# A nanobody interface with a DUF3718 domain-containing protein

The starting design is a nanobody that rests against a DUF3718 domain-containing protein from Alteromonadaceae, mainly through its CDR1 and CDR3 loops.

Target sequence: MLKIVKTSLVIATATLAFTGTAHANVEEALANICNIVTADDKGELRKKIRSVESDYRLKLHDYYSGISCNGQSLIRTAIENNAVEVGTLLVKKMPSKELQAPEKDGKTLQAWISENGHQSHAIASVLEGRL

Starting nanobody: EVQLQASGGGFVQPGGSLRLSCAASGANNLVYSSGWFRQAPGKEREFVSAIIDYYGTTHYYADSVKGRFTISRDNSKNTVYLQMNSLRAEDTATYYCAWFLLLGGRIYREYWGQGTQVTVSS

This is the structural model for those sequences.
Amino acid sequence: MLKIVKTSLVIATATLAFTGTAHANVEEALANICNIVTADDKGELRKKIRSVESDYRLKLHDYYSGISCNGQSLIRTAIENNAVEVGTLLVKKMPSKELQAPEKDGKTLQAWISENGHQSHAIASVLEGRL
Amino acid sequence: EVQLQASGGGFVQPGGSLRLSCAASGANNLVYSSGWFRQAPGKEREFVSAIIDYYGTTHYYADSVKGRFTISRDNSKNTVYLQMNSLRAEDTATYYCAWFLLLGGRIYREYWGQGTQVTVSS
Repeated sequence: MLKIVKTSLVIATATLAFTGTAHANVEEALANICNIVTADDKGELRKKIRSVESDYRLKLHDYYSGISCNGQSLIRTAIENNAVEVGTLLVKKMPSKELQAPEKDGKTLQAWISENGHQSHAIASVLEGRL
Repeated sequence: EVQLQASGGGFVQPGGSLRLSCAASGANNLVYSSGWFRQAPGKEREFVSAIIDYYGTTHYYADSVKGRFTISRDNSKNTVYLQMNSLRAEDTATYYCAWFLLLGGRIYREYWGQGTQVTVSS
């Protein structure tokens, strides 16, 4: 823990991107992912996942839990917005172990689906096939 | 851009308690880890405590504060707290809160508050 913080402090003070245009950082790269999911834009989501992996060496499961769209995970956001294409992509790209893990509120995706009446949702069916 | 405001410092006698607060503004849709650090005059900044996940289930404490300090977080207020009990003179320092973007085991961004002074003296 202590060494991680010291290393990041040094990195934050020493790292400069070329020129005064500061736009290629991971915060900026992930800033619009909630909008992409809400819009059910499968092509843009695929492009985002690839560019984040290429630029930052981060796979979807490395940042999935690091995103909260109005308090919801990406897959819950897809279900709430009936974003079937991106929701299907997310469920298929996440490791099965992570899909079974408790999410932010201590509930698994399956428990949350049942409690919120989403059992008949297309994304819920895809999830069942991954469990 | 995230901006952090730390507060709750003050003067307290040994054995006393204080509760520090760190409120964030300008937060986005990313989940940050949060932590407390302290620095006494002439010394290096040292780790005190951290919450690594959004819901506060993974806590870390420096050995010197375990059992006396408790970190917690209220996500509805974007605020992290440090409850400090059984305070000792050696806890005297400026306390800084920090928020980190921790993804895949690496820190990609960090934000720091300006600090709040804690003085433990009879």

Numbering runs sequentially along each chain and follows no antibody scheme. All structures here are predicted, and all outcomes are calculated from their interfaces rather than measured.

In CDR1, Asn29 and Val31 form backbone hydrogen bonds with target Ser68 and Gly66. In CDR3, Leu103 and Tyr108 cover a nonpolar target patch made of Val26, Tyr56, Leu58 and Tyr63. Binder Leu30, Tyr32, Arg109 and Tyr111 surround target Glu27, while Tyr55 of CDR2 leans on target Lys104. Each trial changes the current lead, meaning the best nanobody so far, and is compared with it.

## CDR3 and the margins of the site

The first trial, N28L/A50E, replaces Asn28, which only grazes target Glu27, and Ala50, which has no stable contact. The calculation disfavors the pair. Neither new residue engages the target, but the nanobody shifts, separating its Ile107 from target Ser8 and its Tyr108 from target Tyr56. The penalty therefore seems indirect.

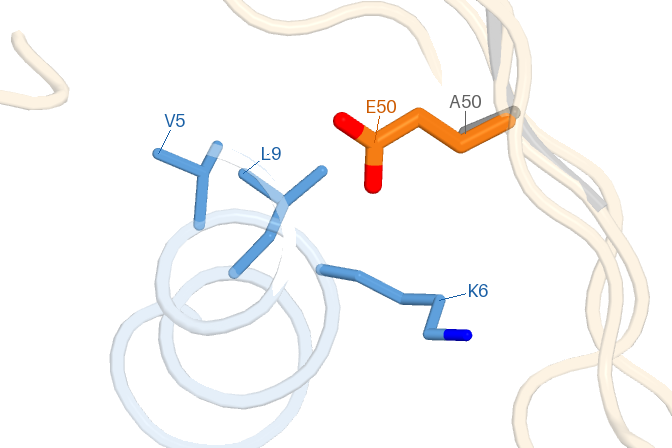
A50E near target Val5, Lys6 and Leu9, with the old binder overlaid on the new pose, the old side chain gray, the new one orange and target residues blue. Dashes in these pictures mark polar contacts in a single prediction; the description keeps to bonds found in a majority of the models.

F100W/Y108M alters two CDR3 aromatics: Phe100 touches target Val5, and Tyr108 lies on target Val26, Tyr56 and Leu58 while hydrogen bonding to the Tyr56 backbone. The changes are predicted to improve binding and are carried forward. In a shifted pose, Met108 loses the hydrogen bond but keeps the packing and adds target His23, whereas Trp100 has no lasting contact. Flexible methionine may fit the patch better, although the two changes cannot be separated.

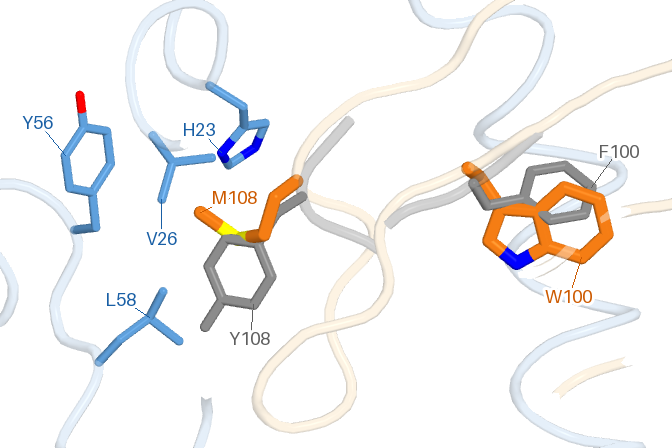
Y108M and F100W with target His23, Val26, Tyr56 and Leu58, the old binder overlaid on the new pose.

In L101K/I107T, the outgoing Leu101 brushes target Val26 and Glu27, and Ile107 rests on target Ile11. This variant is strongly disfavored. It yields no reliable pose, so the idea that this stretch needs nonpolar side chains remains a guess.

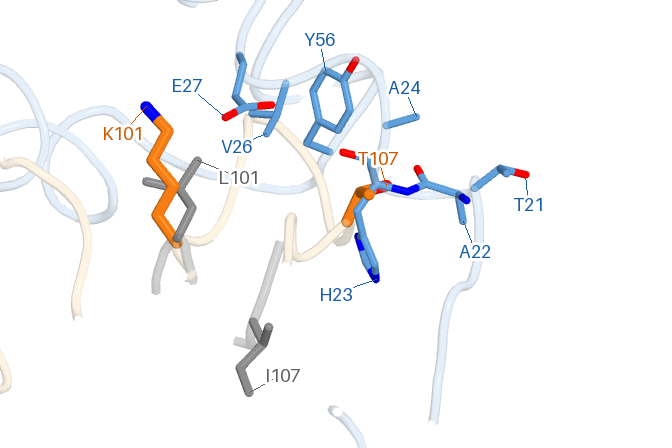
I107T and L101K placed on the earlier pose, near target His23, Val26, Glu27 and Tyr56.

L103I/E110D changes Leu103, seated against target Leu58 and Tyr63, and Glu110, which skims target Thr15 and Leu16. It is predicted to impair binding. Ile103 keeps both partners and Asp110 meets target Phe18, but the pose moves and binder Asn29, Gly104 and Arg106 each lose a hydrogen bond to the target backbone. Isoleucine branches nearer the main chain than leucine and may seat the loop differently.

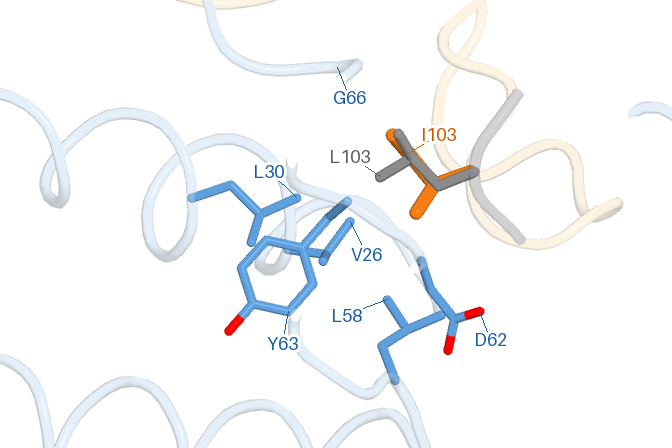
L103I among target Val26, Leu58, Asp62 and Tyr63.

## Around target Glu27 and Lys104

L30W/Y55K involves binder Leu30, which lies against target Glu27 and Leu30, and Tyr55, which now contacts target Lys104 and Asp105 and hydrogen bonds to their backbone. The calculation strongly disfavors it, and no dependable pose emerges. Tryptophan may be too bulky beside the target helix, but the contribution of each change is unknown.

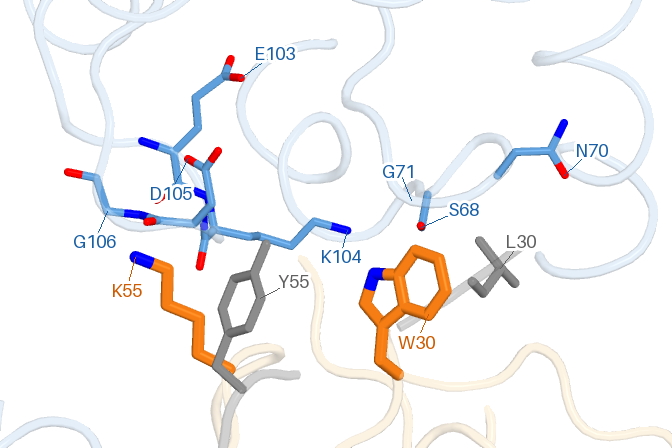
L30W and Y55K placed on the earlier pose, with target Ser68, Lys104 and Asp105.

L102N/R109S replaces Leu102, which has no regular partner, and Arg109, which forms a salt bridge with target Glu27 and bonds to the backbone of target Ala24. Predicted binding is essentially unchanged, and the current lead stays. Ser109 hydrogen bonds to Glu27, and a shift brings binder Leu101 against the same residue, perhaps offsetting the lost charge pair.

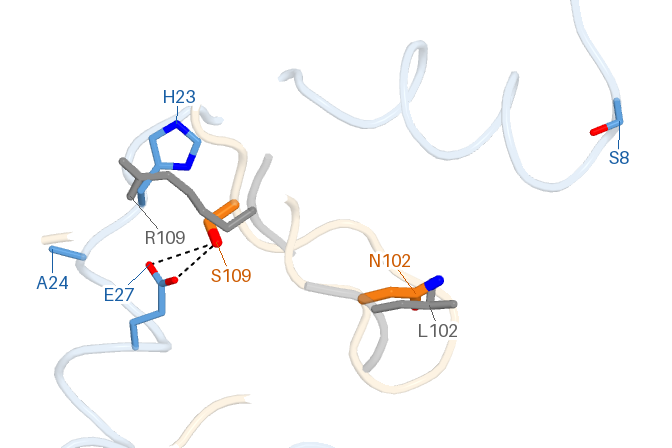
R109S and L102N with target Ser8, His23, Ala24 and Glu27.

N28G/T57I returns to Asn28, still at the fringe of target Glu27, and also changes Thr57, which makes no stable contact. The pair is favored by the calculation and joins the current lead. Neither new residue engages the target, yet the nanobody resettles: Asp53 forms a salt bridge with target Lys104, Tyr55 bonds to the backbone of target His61, and Leu101 meets Glu27, while Ile107 leaves target Ile11. Glycine's backbone freedom may permit this movement, though Ile57 could also contribute.

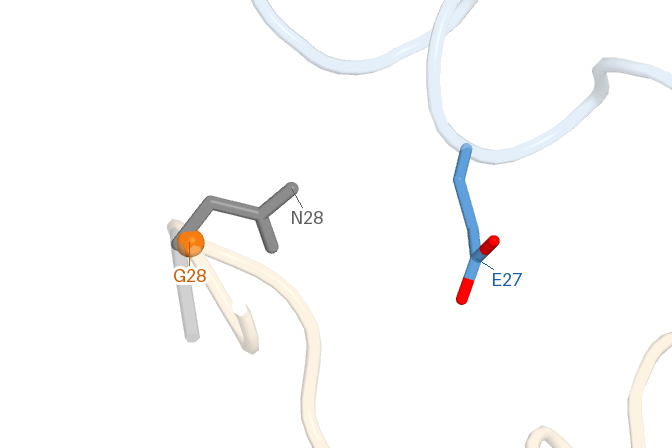
N28G beside target Glu27.

## The nonpolar patch and its neighbors

Y55S/L103I changes the tyrosine bonded to target His61 and the leucine on target Leu58 and Tyr63. It is predicted to impair binding severely. Ser55 scarcely reaches target Lys104 and makes no bond to His61. Ile103 stays on the patch, but binder Gly104 loses its backbone hydrogen bond with target Asp62. Both variants containing Ile103 lose this bond, suggesting that isoleucine disturbs the adjacent main chain.

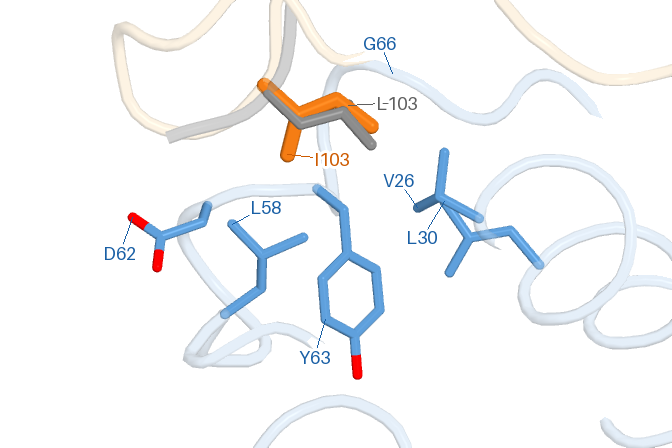
L103I with target Leu58, Asp62, Tyr63 and Gly66.

L30Y/L103Y exchanges two leucines, one against target Glu27 and Leu30, the other against target Leu58 and Tyr63. The result is strongly disfavored. Tyr30 bonds to the Glu27 backbone and trades target Leu30 for Ile67, while Tyr103 additionally reaches target Val26, Leu30 and Gly66. The pose shifts, so the larger rings may gain their contacts at the expense of overall fit.

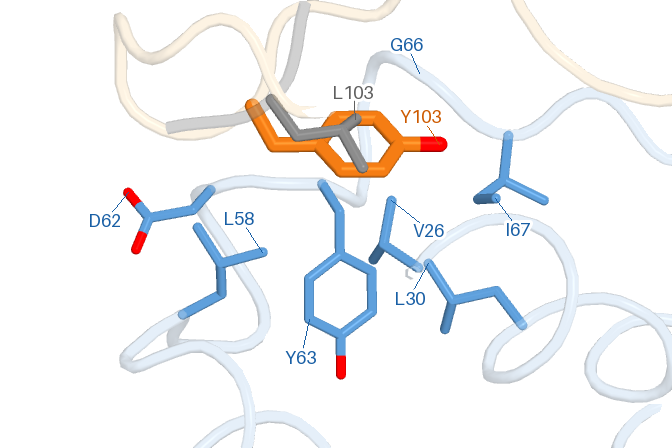
L103Y among target Val26, Leu30, Leu58, Tyr63 and Gly66.

L101F/I107Y replaces Leu101, which rests on target Glu27, and Ile107, now without a consistent partner. The calculation disfavors these changes. Phe101 spreads across target Val26, Glu27 and Leu30, and Tyr107 grazes target Ile11. These contacts do not explain the decline.

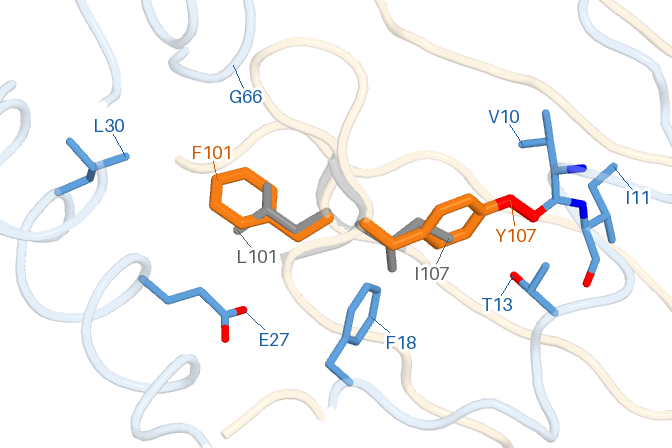
I107Y and L101F with target Ile11, Phe18, Glu27 and Leu30.

## Hydrogen bonds and charge pairs

Y55K/L102I alters Tyr55, bonded to the backbone of target His61, and the unengaged Leu102. It is predicted to improve binding and becomes the current lead. Lys55 preserves the His61 bond and adds a salt bridge with target Glu98, while Ile102 remains unengaged. The charge pair is the likeliest explanation, though it is not tested alone. Lysine is evidently acceptable here, so the poor showing of L30W/Y55K probably reflects the tryptophan or the earlier pose.

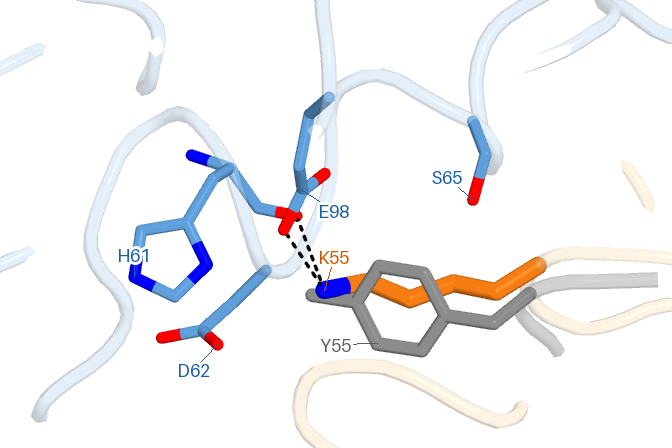
Y55K with target His61, Asp62, Ser65 and Glu98.

In L30Q/Y32N, the outgoing leucine contacts target Glu27 and Leu30, and Tyr32 hydrogen bonds to Glu27. The changes are predicted to impair binding greatly, and the complex cannot be modelled with confidence. Glutamine may be too polar for the target leucine, and asparagine too short to reach the glutamate.

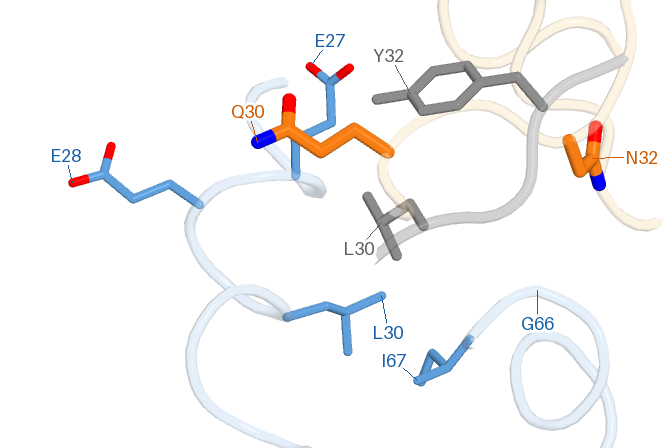
L30Q and Y32N placed on the earlier pose, near target Glu27, Leu30 and Gly66.

V31A/D53F changes Val31, which touches target Gly66 and Lys104, and Asp53, the salt-bridge partner of that lysine. The calculation strongly disfavors the pair. In a shifted pose, Ala31 retains the backbone bond with Gly66 but no longer reaches Lys104, and Phe53 lies against the lysine without balancing its charge. Losing both the valine contact and the salt bridge plausibly accounts for the cost.

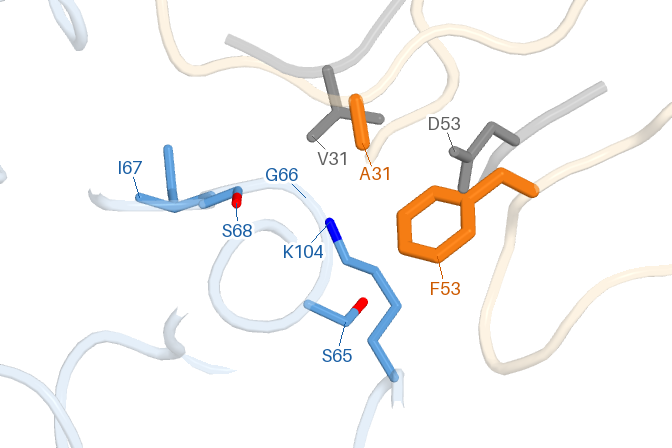
V31A and D53F with target Gly66, Ser68 and Lys104.

G104L/Y111T replaces Gly104, whose backbone pairs with that of target Asp62, and Tyr111, which lies against target Glu27 and hydrogen bonds to it. A large loss of binding is predicted. Leu104 touches target Leu58 and Asp62 without the backbone bond, Thr111 loses contact, and binder Arg106 releases the backbone of target Tyr56. The loop may need glycine to approach closely, and threonine probably lacks the reach of tyrosine.

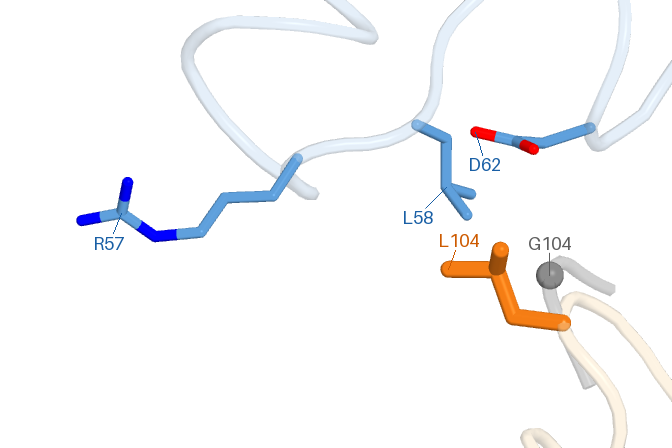
G104L beside target Arg57, Leu58 and Asp62.

Y32R/R106H changes two hydrogen-bonding residues: Tyr32, paired with target Glu27, and Arg106, paired with the backbone of target Tyr56. This variant is heavily disfavored by the calculation. Arg32 forms a salt bridge with Glu27, but His106 finds no stable partner and the pose moves. Since binder Arg109 already pairs with Glu27, a second arginine may add too little to repay the lost bonds.

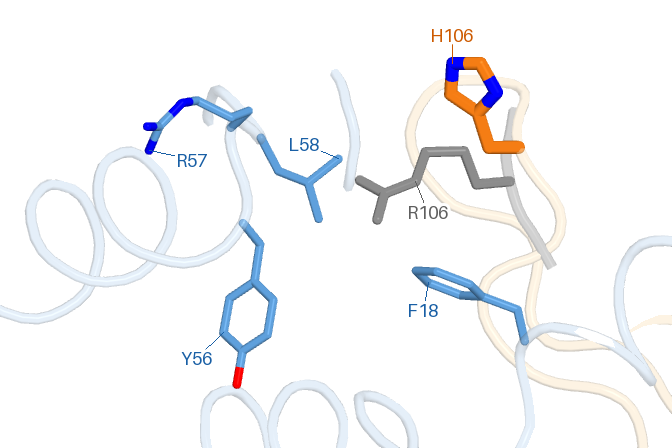
R106H with target Phe18, Tyr56, Arg57 and Leu58.

## The interface as a whole

The best design combines F100W/Y108M, N28G/T57I and Y55K/L102I. Its interface is modelled with confidence, and it is predicted to bind far better than the starting nanobody.

Final nanobody: EVQLQASGGGFVQPGGSLRLSCAASGAGNLVYSSGWFRQAPGKEREFVSAIIDYKGITHYYADSVKGRFTISRDNSKNTVYLQMNSLRAEDTATYYCAWWLILGGRIMREYWGQGTQVTVSS

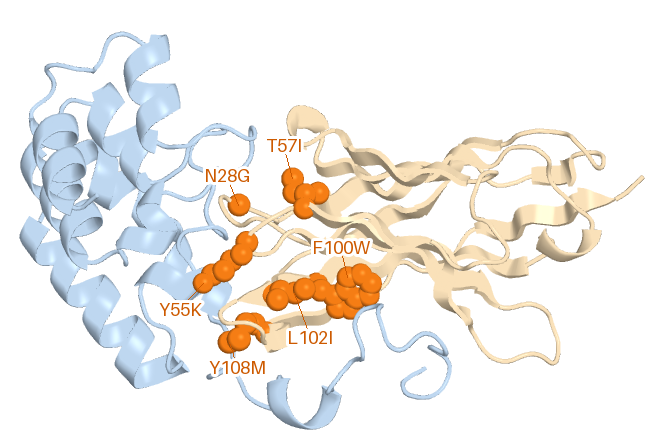
The final complex, with the target pale blue, the binder pale orange and side chains that differ from the start shown as orange spheres.

The predictions favor a binder that encloses target Glu27, with hydrogen bonds from Tyr32 and Tyr111 and nonpolar support from Leu30 and Leu101. Arg109 adds a salt bridge, although serine appears tolerable there. On the target patch of Val26, Tyr56, Leu58 and Tyr63, they favor medium-sized nonpolar side chains, namely Leu103 and Met108. In CDR2 they favor complementary charges, with Asp53 facing target Lys104 and Lys55 facing target Glu98. Binder Asn29, Val31, Lys55, Gly104 and Arg106 tie the loops to the target backbone.

Because changes were made in pairs, the cautions for single positions are inferences. The calculations argue against aromatic or polar replacements for binder Leu30, isoleucine or tyrosine at 103, a bulky residue at 104, and shorter side chains at 32, 106 and 111. They tend to favor preserving backbone hydrogen bonds and matching charges over enlarging side chains to gain contacts.